Nanobody design against a Bacillales secondary thiamine-phosphate synthase enzyme

This site on the secondary thiamine-phosphate synthase enzyme from Bacillales mixes acidic side chains with leucines, prolines and exposed backbone. A binder has to cover the nonpolar patches while finding partners for the polar groups it takes out of water. Every structure and binding outcome described here is a computational prediction, and none is measured.

Target sequence: MASAYTDIQHGLLDITGLVEKDVEQANVNSGIGCVYCPHTTAAITVYSGIDPLGPLDFNDTLKILVPTRADFHHQCDPPSDAAGHIKSSLNGPSMTFIIEDGKLVLGSSQNIYFFEFDGPRDRQFYIQIAGV

Starting nanobody: QVQLQESGGGLVQAGGSLRLSCAASGITLSDYSVAWYRQTPGKQRERIAIIYDAGTIRYVDSVKGRFTISRDDAKNTMYLQMNSLIPEDTAVYYCNLHPLSTSGYLNFWGRGTQVTVSS

Here is the predicted structure of the unmutated complex.
């Protein structure tokens, strides 16, 4: 189990290095793994990291696609929580990855992000690895 | 004022070596993931090496085993050791600070340094 403090209400945190470190420490030559977010107002996603500002486009666009609204059926919490649920479900709670030659397999442009929709918060996520 | 300044480029014959430096001022490199990019005319910039903030290192296949990225936190400087150079390595090389999150961090680029590898 890993922890992160998300210092923003809505944004991406680059966790690529943390995942790579766990893969290195697992000492698994060939296998699979999963990054899992157990929160309903955050998600795990893969996005292009080649342009370092590119994730801002994703962040801004998702706010437009799922705006915070006062008229959600979910009324137990503030509207930003309800919007966060939808964004979490659209992105998904996890990503699966491959391990080859003891290393995380990523394409040259891929980075792994923890996507916060209703921060700032202390968040937890899981990285589980299984050898084959 | 944040500034990144690349140095160490130049003309080198194939098979030779160069060491690029990226000196930072106005910012602390150890707070960031740090990367080297290169660009040839008419092509998009390619990220060829990165040190993530957690300390792990990744290279593209075309430079793996020949190039080594490193940093010296005491000098606030990042390096790229380039060995076994080939003409295809001819490019402008840029250093970049990768933001850790979208929370208001700026994207900082150096001005670039030319590397030319003659056959």
């Amino acid at each position: 189990m890993a922890s992160a403090y998300t210092d923003i209400q809505h944004g991406l945190l680059d966790i690529t290095g943390l995942v790579e470190k766990d893969v290195e420490q697992a000492n698994v030559n060939s296998g699979i793994g999963c990054v899992y977010c157990p929160h309903t107002t955050a998600a795990i996603t893969v996005y292009s990291g080649i342009d370092p500002l590119g994730p801002l486009d994703f962040n801004d666009t998702l706010k437009i696609l799922v705006p915070t609204r006062a008229d959600f059926h979910h009324q137990c919490d503030p509207p930003s929580d309800a919007a966060g649920h939808i964004k979490s479900s659209l992105n998904g709670p996890s990503m699966t990855f491959i391990i080859e030659d003891g290393k995380l397999v990523l394409g040259s442009s891929q980075n792994i992000y923890f996507f916060e929709f209703d921060g700032p918060r202390d968040r937890q996520f899981y990285i589980q690895i299984a050898g084959v | 004022q944040v500034q990144l300044q690349e140095s160490g480029g130049g003309l080198v014959q194939a098979g030779g070596s160069l060491r690029l430096s990226c000196a930072a001022s106005g910012i602390t490199l150890s707070d960031y993931s740090v990367a080297w990019y290169r660009q040839t005319p008419g092509k998009q910039r390619e990220r060829i090496a990165i040190i993530y903030d957690a300390g792990t290192i990744r290279y593209v296949d075309s430079v793996k085993g020949r190039f080594t990225i490193s940093r010296d936190d005491a000098k606030n400087t990042m390096y790229l050791q380039m060995n076994s150079l080939i003409p295809e390595d001819t490019a402008v090389y840029y250093c970049n600070l990768h933001p850790l999150s979208t929370s208001g961090y700026l994207n900082f680029w150096g001005r670039g340094t030319q590397v030319t590898v003659s056959s």

Numbering runs sequentially along each chain, with no antibody scheme. Each step makes one mutation in the running best, which changes only when a variant outranks it.

1. Y to V at position 52, in CDR2, ranks far lower than the starting design. The binder's tyrosine lies against T16, G17 and E20 on a target helix, whereas the valine variant cannot be placed reliably. A short, branched side chain probably fails to cover the flat patch around the glycine.

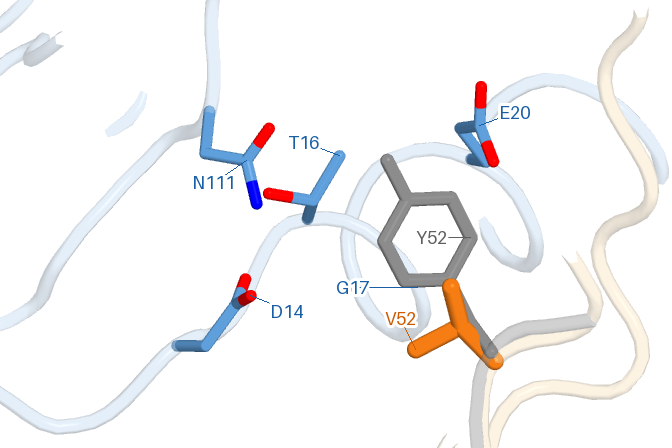
Y to V at position 52, overlaid on the earlier pose, with the old side chain gray, the new one orange and target residues, including T16, G17 and E20, blue. Here and below, any dashes link polar atoms that lie close in one sampled model; some don't hold up in repeat predictions, and the text doesn't count them.

2. H to M at position 98, in CDR3, leaves predicted affinity about level. Histidine touches the target's G49, and the flexible, nonpolar methionine reaches both G49 and P52. The added contact brings no clear benefit, so H98 stays.

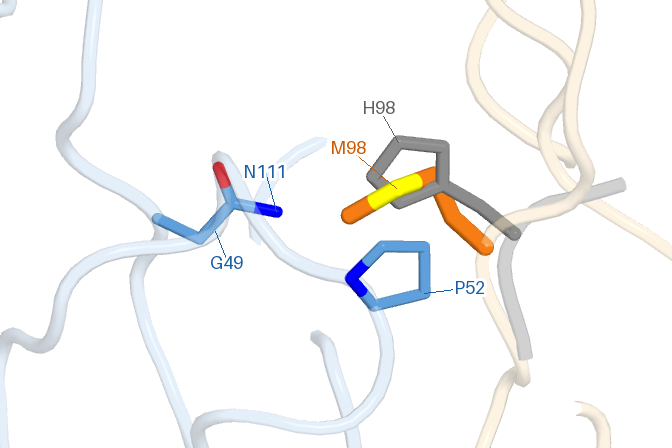
H to M at position 98, with target G49, P52 and N111.

3. S to G at position 101, in CDR3, underperforms badly in silico. Serine rests against the target's L13, and with glycine no convincing complex emerges. Removing the side chain may both cost that contact and leave the loop too flexible.

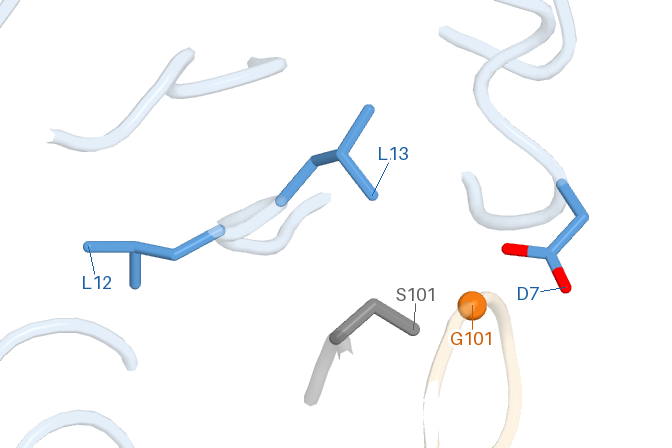
S to G at position 101, overlaid on the earlier pose, with target D7, L12 and L13.

4. With R to E at position 58, in CDR2, predicted affinity is much lower. Arginine forms a salt bridge with the target's E20, hydrogen-bonds to the backbone of L104 and lies against L106. The variant has no dependable binding mode, plausibly because glutamate cannot donate that hydrogen bond and would repel E20.

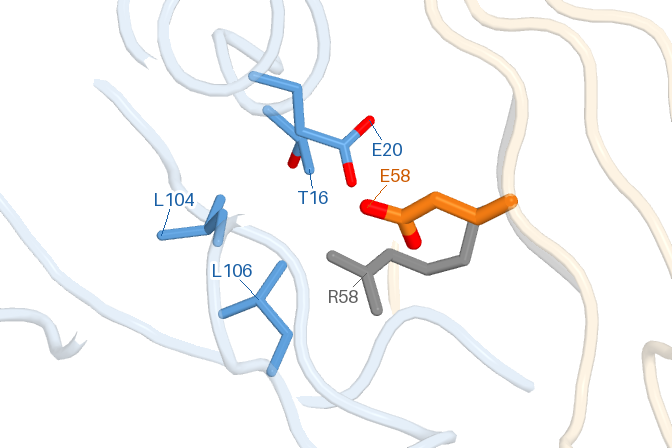
R to E at position 58, overlaid on the earlier pose, with target E20, L104 and L106.

5. Y to F at position 52 ranks alongside the starting design, which remains the running best. Phenylalanine still covers the target's T16 and G17 but no longer touches E20. Taken with the valine result, this suggests that the ring matters much more than the hydroxyl.

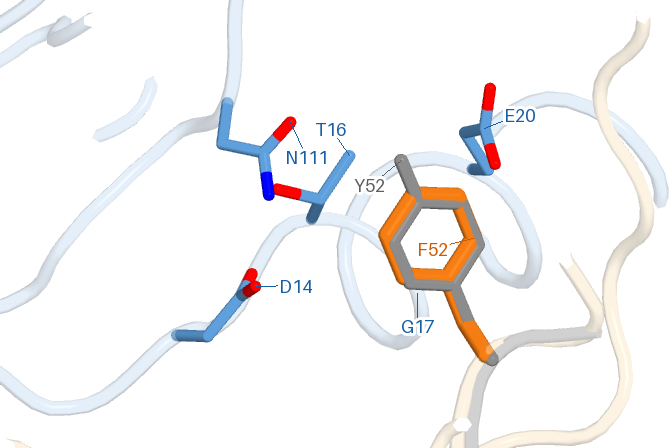
Y to F at position 52, with target T16, G17 and E20.

6. Y to W at position 52 outperforms the starting design in silico and is carried forward. Tryptophan keeps the contacts with the target's T16 and G17, extends to N111 and hydrogen-bonds to E20. Nearby, binder A54 gains contact with target L18, while binder T56 loses its hydrogen bond to E20. The indole seems to suit this helix by combining a broader ring with an NH donor.

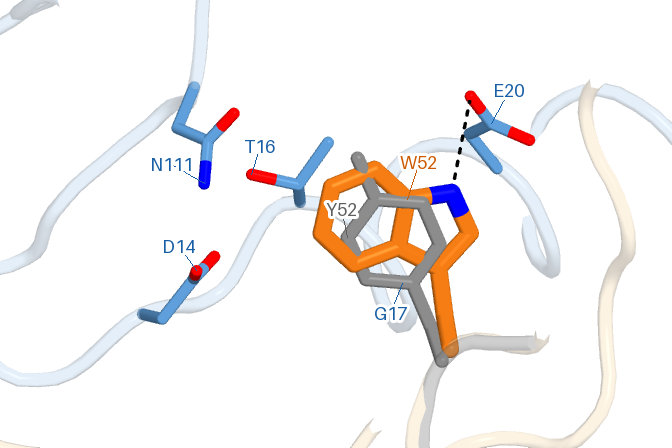
Y to W at position 52, with target T16, G17, E20 and N111.

7. N to D at position 107, in CDR3, ranks far below the new running best. Asparagine touches the target's P52 and L53, but aspartate keeps only L53, and a hydrogen bond from binder H98 to target N111 disappears. Since the shape hardly changes, the likely cause is a negative charge beside a largely nonpolar stretch that also holds the target's acidic D51.

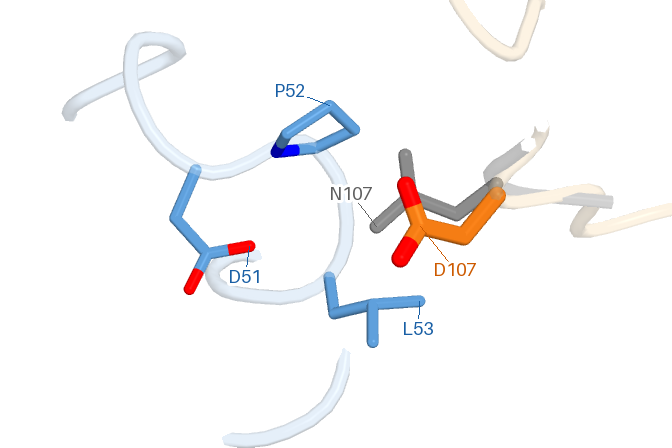
N to D at position 107, with target D51, P52 and L53.

8. S to N at position 103, in CDR3, makes little difference to the ranking and is not kept. Both side chains hydrogen-bond to the target's D7 and touch I8, and asparagine also bonds to the D7 backbone. Binder Y105 picks up target P52 and L53, while binder H98 loses P52. A busier interface does not necessarily rank higher.

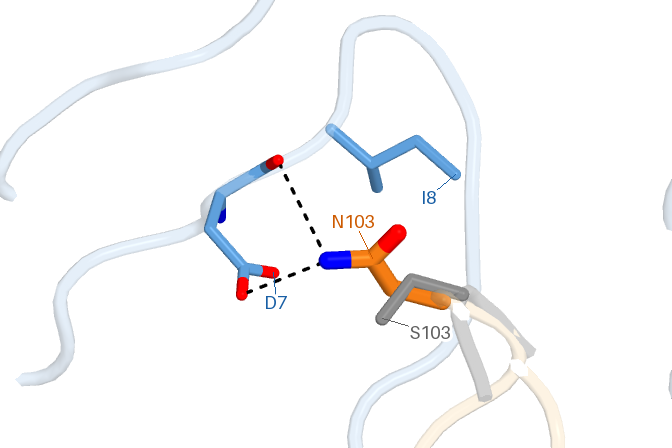
S to N at position 103, with target D7 and I8.

9. N to P at position 96, at the base of CDR3, sharply lowers predicted affinity. Asparagine only grazes the target's P52, yet the variant cannot be positioned with confidence. Proline lacks a backbone NH and restricts the chain, so it may distort the start of the loop.

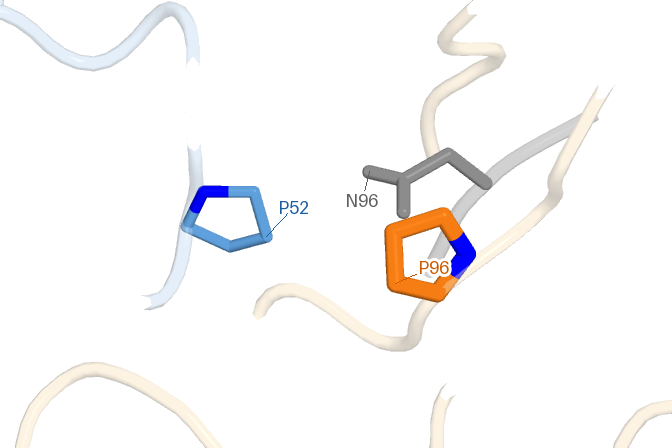
N to P at position 96, with target P52.

10. T to N at position 102, in CDR3, underperforms the running best in silico. Threonine hydrogen-bonds to the backbone of target L12 through both its backbone and its side chain, and nestles against L12, P55 and L56. Asparagine loses those bonds and touches only G11 and L56, while binder S101 trades its contact with target L13 for a hydrogen bond to D7. The longer, more polar amide apparently fits this spot less well.

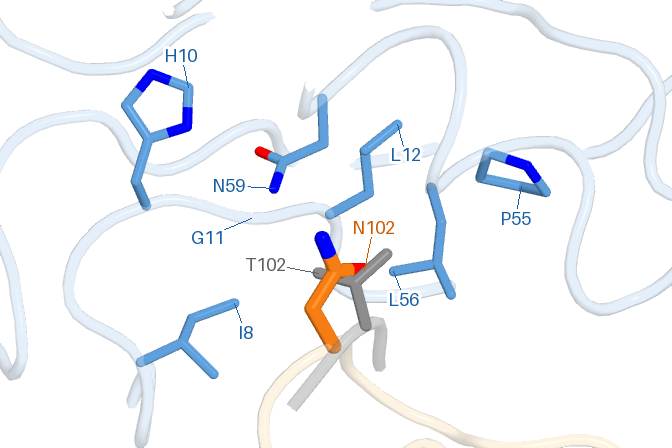
T to N at position 102, with target G11, L12, P55 and L56.

11. D to G at position 53, in CDR2, ranks far lower. The aspartate has no persistent contact with the target, so lost contacts do not explain why the variant lacks a reliable pose. Glycine might loosen the turn that presents the binder's W52 and A54.

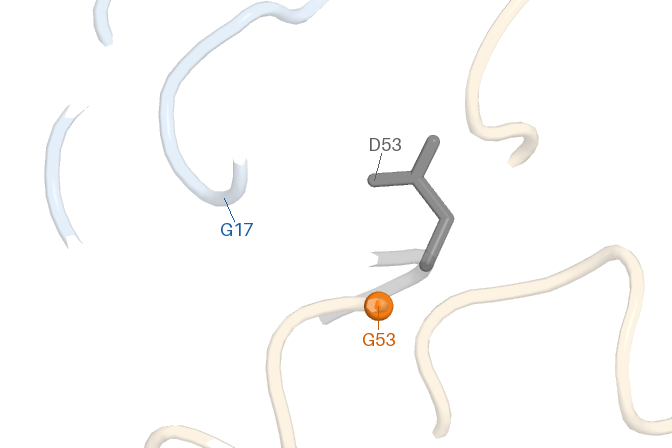
D to G at position 53, with target G17.

12. With P to M at position 99, in CDR3, predicted affinity is higher, and M99 joins W52 in the running best. Proline sits against the target's P52, whereas methionine merely brushes L53. Binder L100, however, gains contacts with target L12, L13 and L53. The binder also loses the H98 hydrogen bond to N111, the S101 contact with L13 and the T102 backbone pairing with L12. The gain may come from a loop rearrangement that seats L100 better, more than from methionine's own contact.

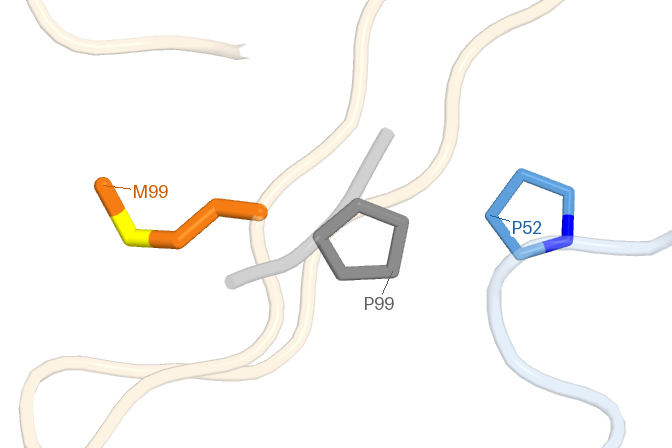
P to M at position 99, with target P52.

13. L to F at position 100, in CDR3, underperforms by a wide margin in silico. Leucine sits among the target's L12, L13, D14, L53 and Y113, and its backbone hydrogen-bonds to that of D14. With phenylalanine, the prediction settles on no trustworthy arrangement. The rigid ring is probably too bulky for this hollow.

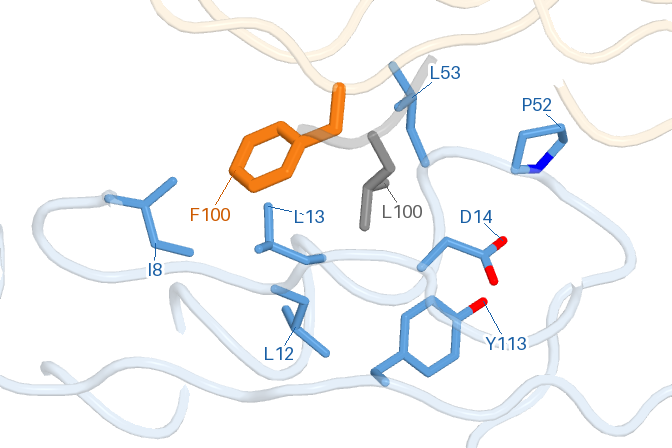
L to F at position 100, overlaid on the earlier pose, with target L12, L13, D14, L53 and Y113.

14. R to W at position 58 ranks far below the running best. Arginine's links to the target's E20, L104 and L106 give way to contact with S108 alone, and the binder's framework R47 loses its hydrogen bond to the backbone of target G49. Both an acid and a large aromatic fare poorly here, which points to a need for arginine's positive charge and flexible reach.

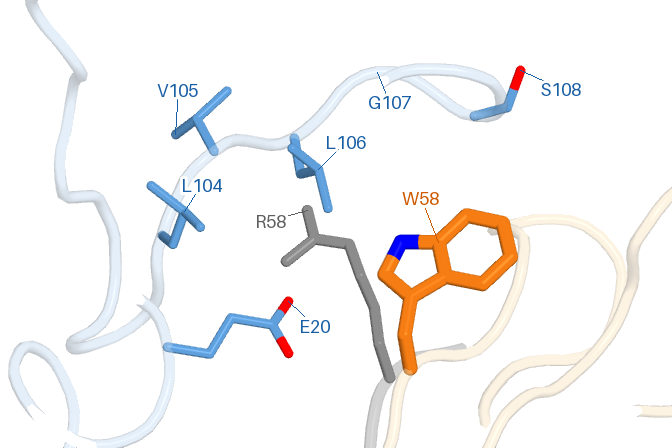
R to W at position 58, with target E20, L104, L106 and S108.

15. L to S at position 106, in CDR3, leaves predicted affinity essentially unchanged, and the binder keeps its leucine. Either side chain only skims the target's L53, which may be why size and polarity matter little here.

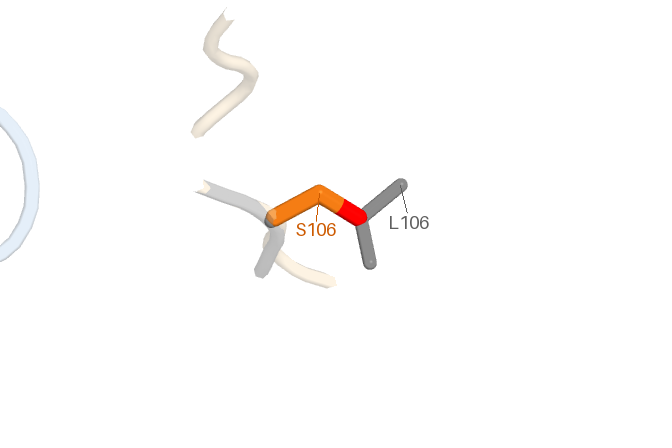
L to S at position 106, with no target residue close enough to be drawn.

The overall best design carries Y to W at position 52 and P to M at position 99. It ranks far higher than the starting nanobody, and its interface is predicted with moderate confidence.

Final sequence: QVQLQESGGGLVQAGGSLRLSCAASGITLSDYSVAWYRQTPGKQRERIAIIWDAGTIRYVDSVKGRFTISRDDAKNTMYLQMNSLIPEDTAVYYCNLHMLSTSGYLNFWGRGTQVTVSS

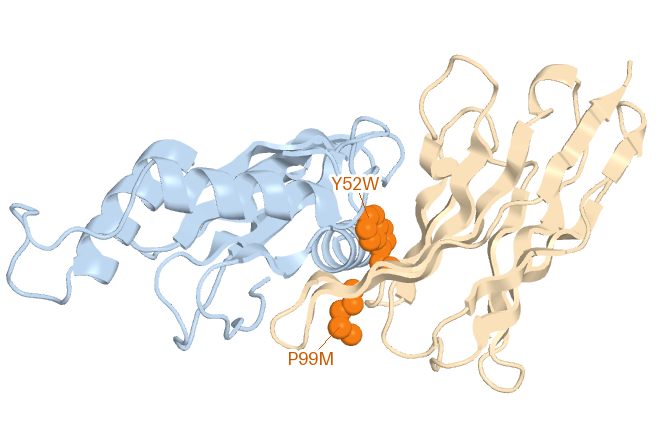
The whole final complex, with the target pale blue, the binder pale orange and the side chains that differ from the start as orange spheres.

Against the target helix bearing T16, G17 and E20, the predictions favor an aromatic residue at binder position 52, with tryptophan the best of those tried, and arginine at 58 to pair with E20. In CDR3 they favor leucine at 100, filling the hollow around target L12, L13 and L53 and pairing with the D14 backbone, with methionine preferred to proline at 99. The binder's framework Y37 and R47 hydrogen-bond to the target backbone at I50 and G49, though neither is varied. Threonine outranks asparagine at 102, but that comparison precedes the change at 99. In the final model T102 lies against target D7 and I8, and binder Y105 bonds to the L12 backbone.

The substitutions tried at binder positions 98, 103 and 106 are tolerated without predicted gain. The predictions argue against acidic residues at 58 and 107, valine at 52, and bulky rings at 58 and 100. They also disfavor glycine at 53 or 101 and proline at 96, which suggests that loop shape needs protecting even where a residue scarcely meets the target.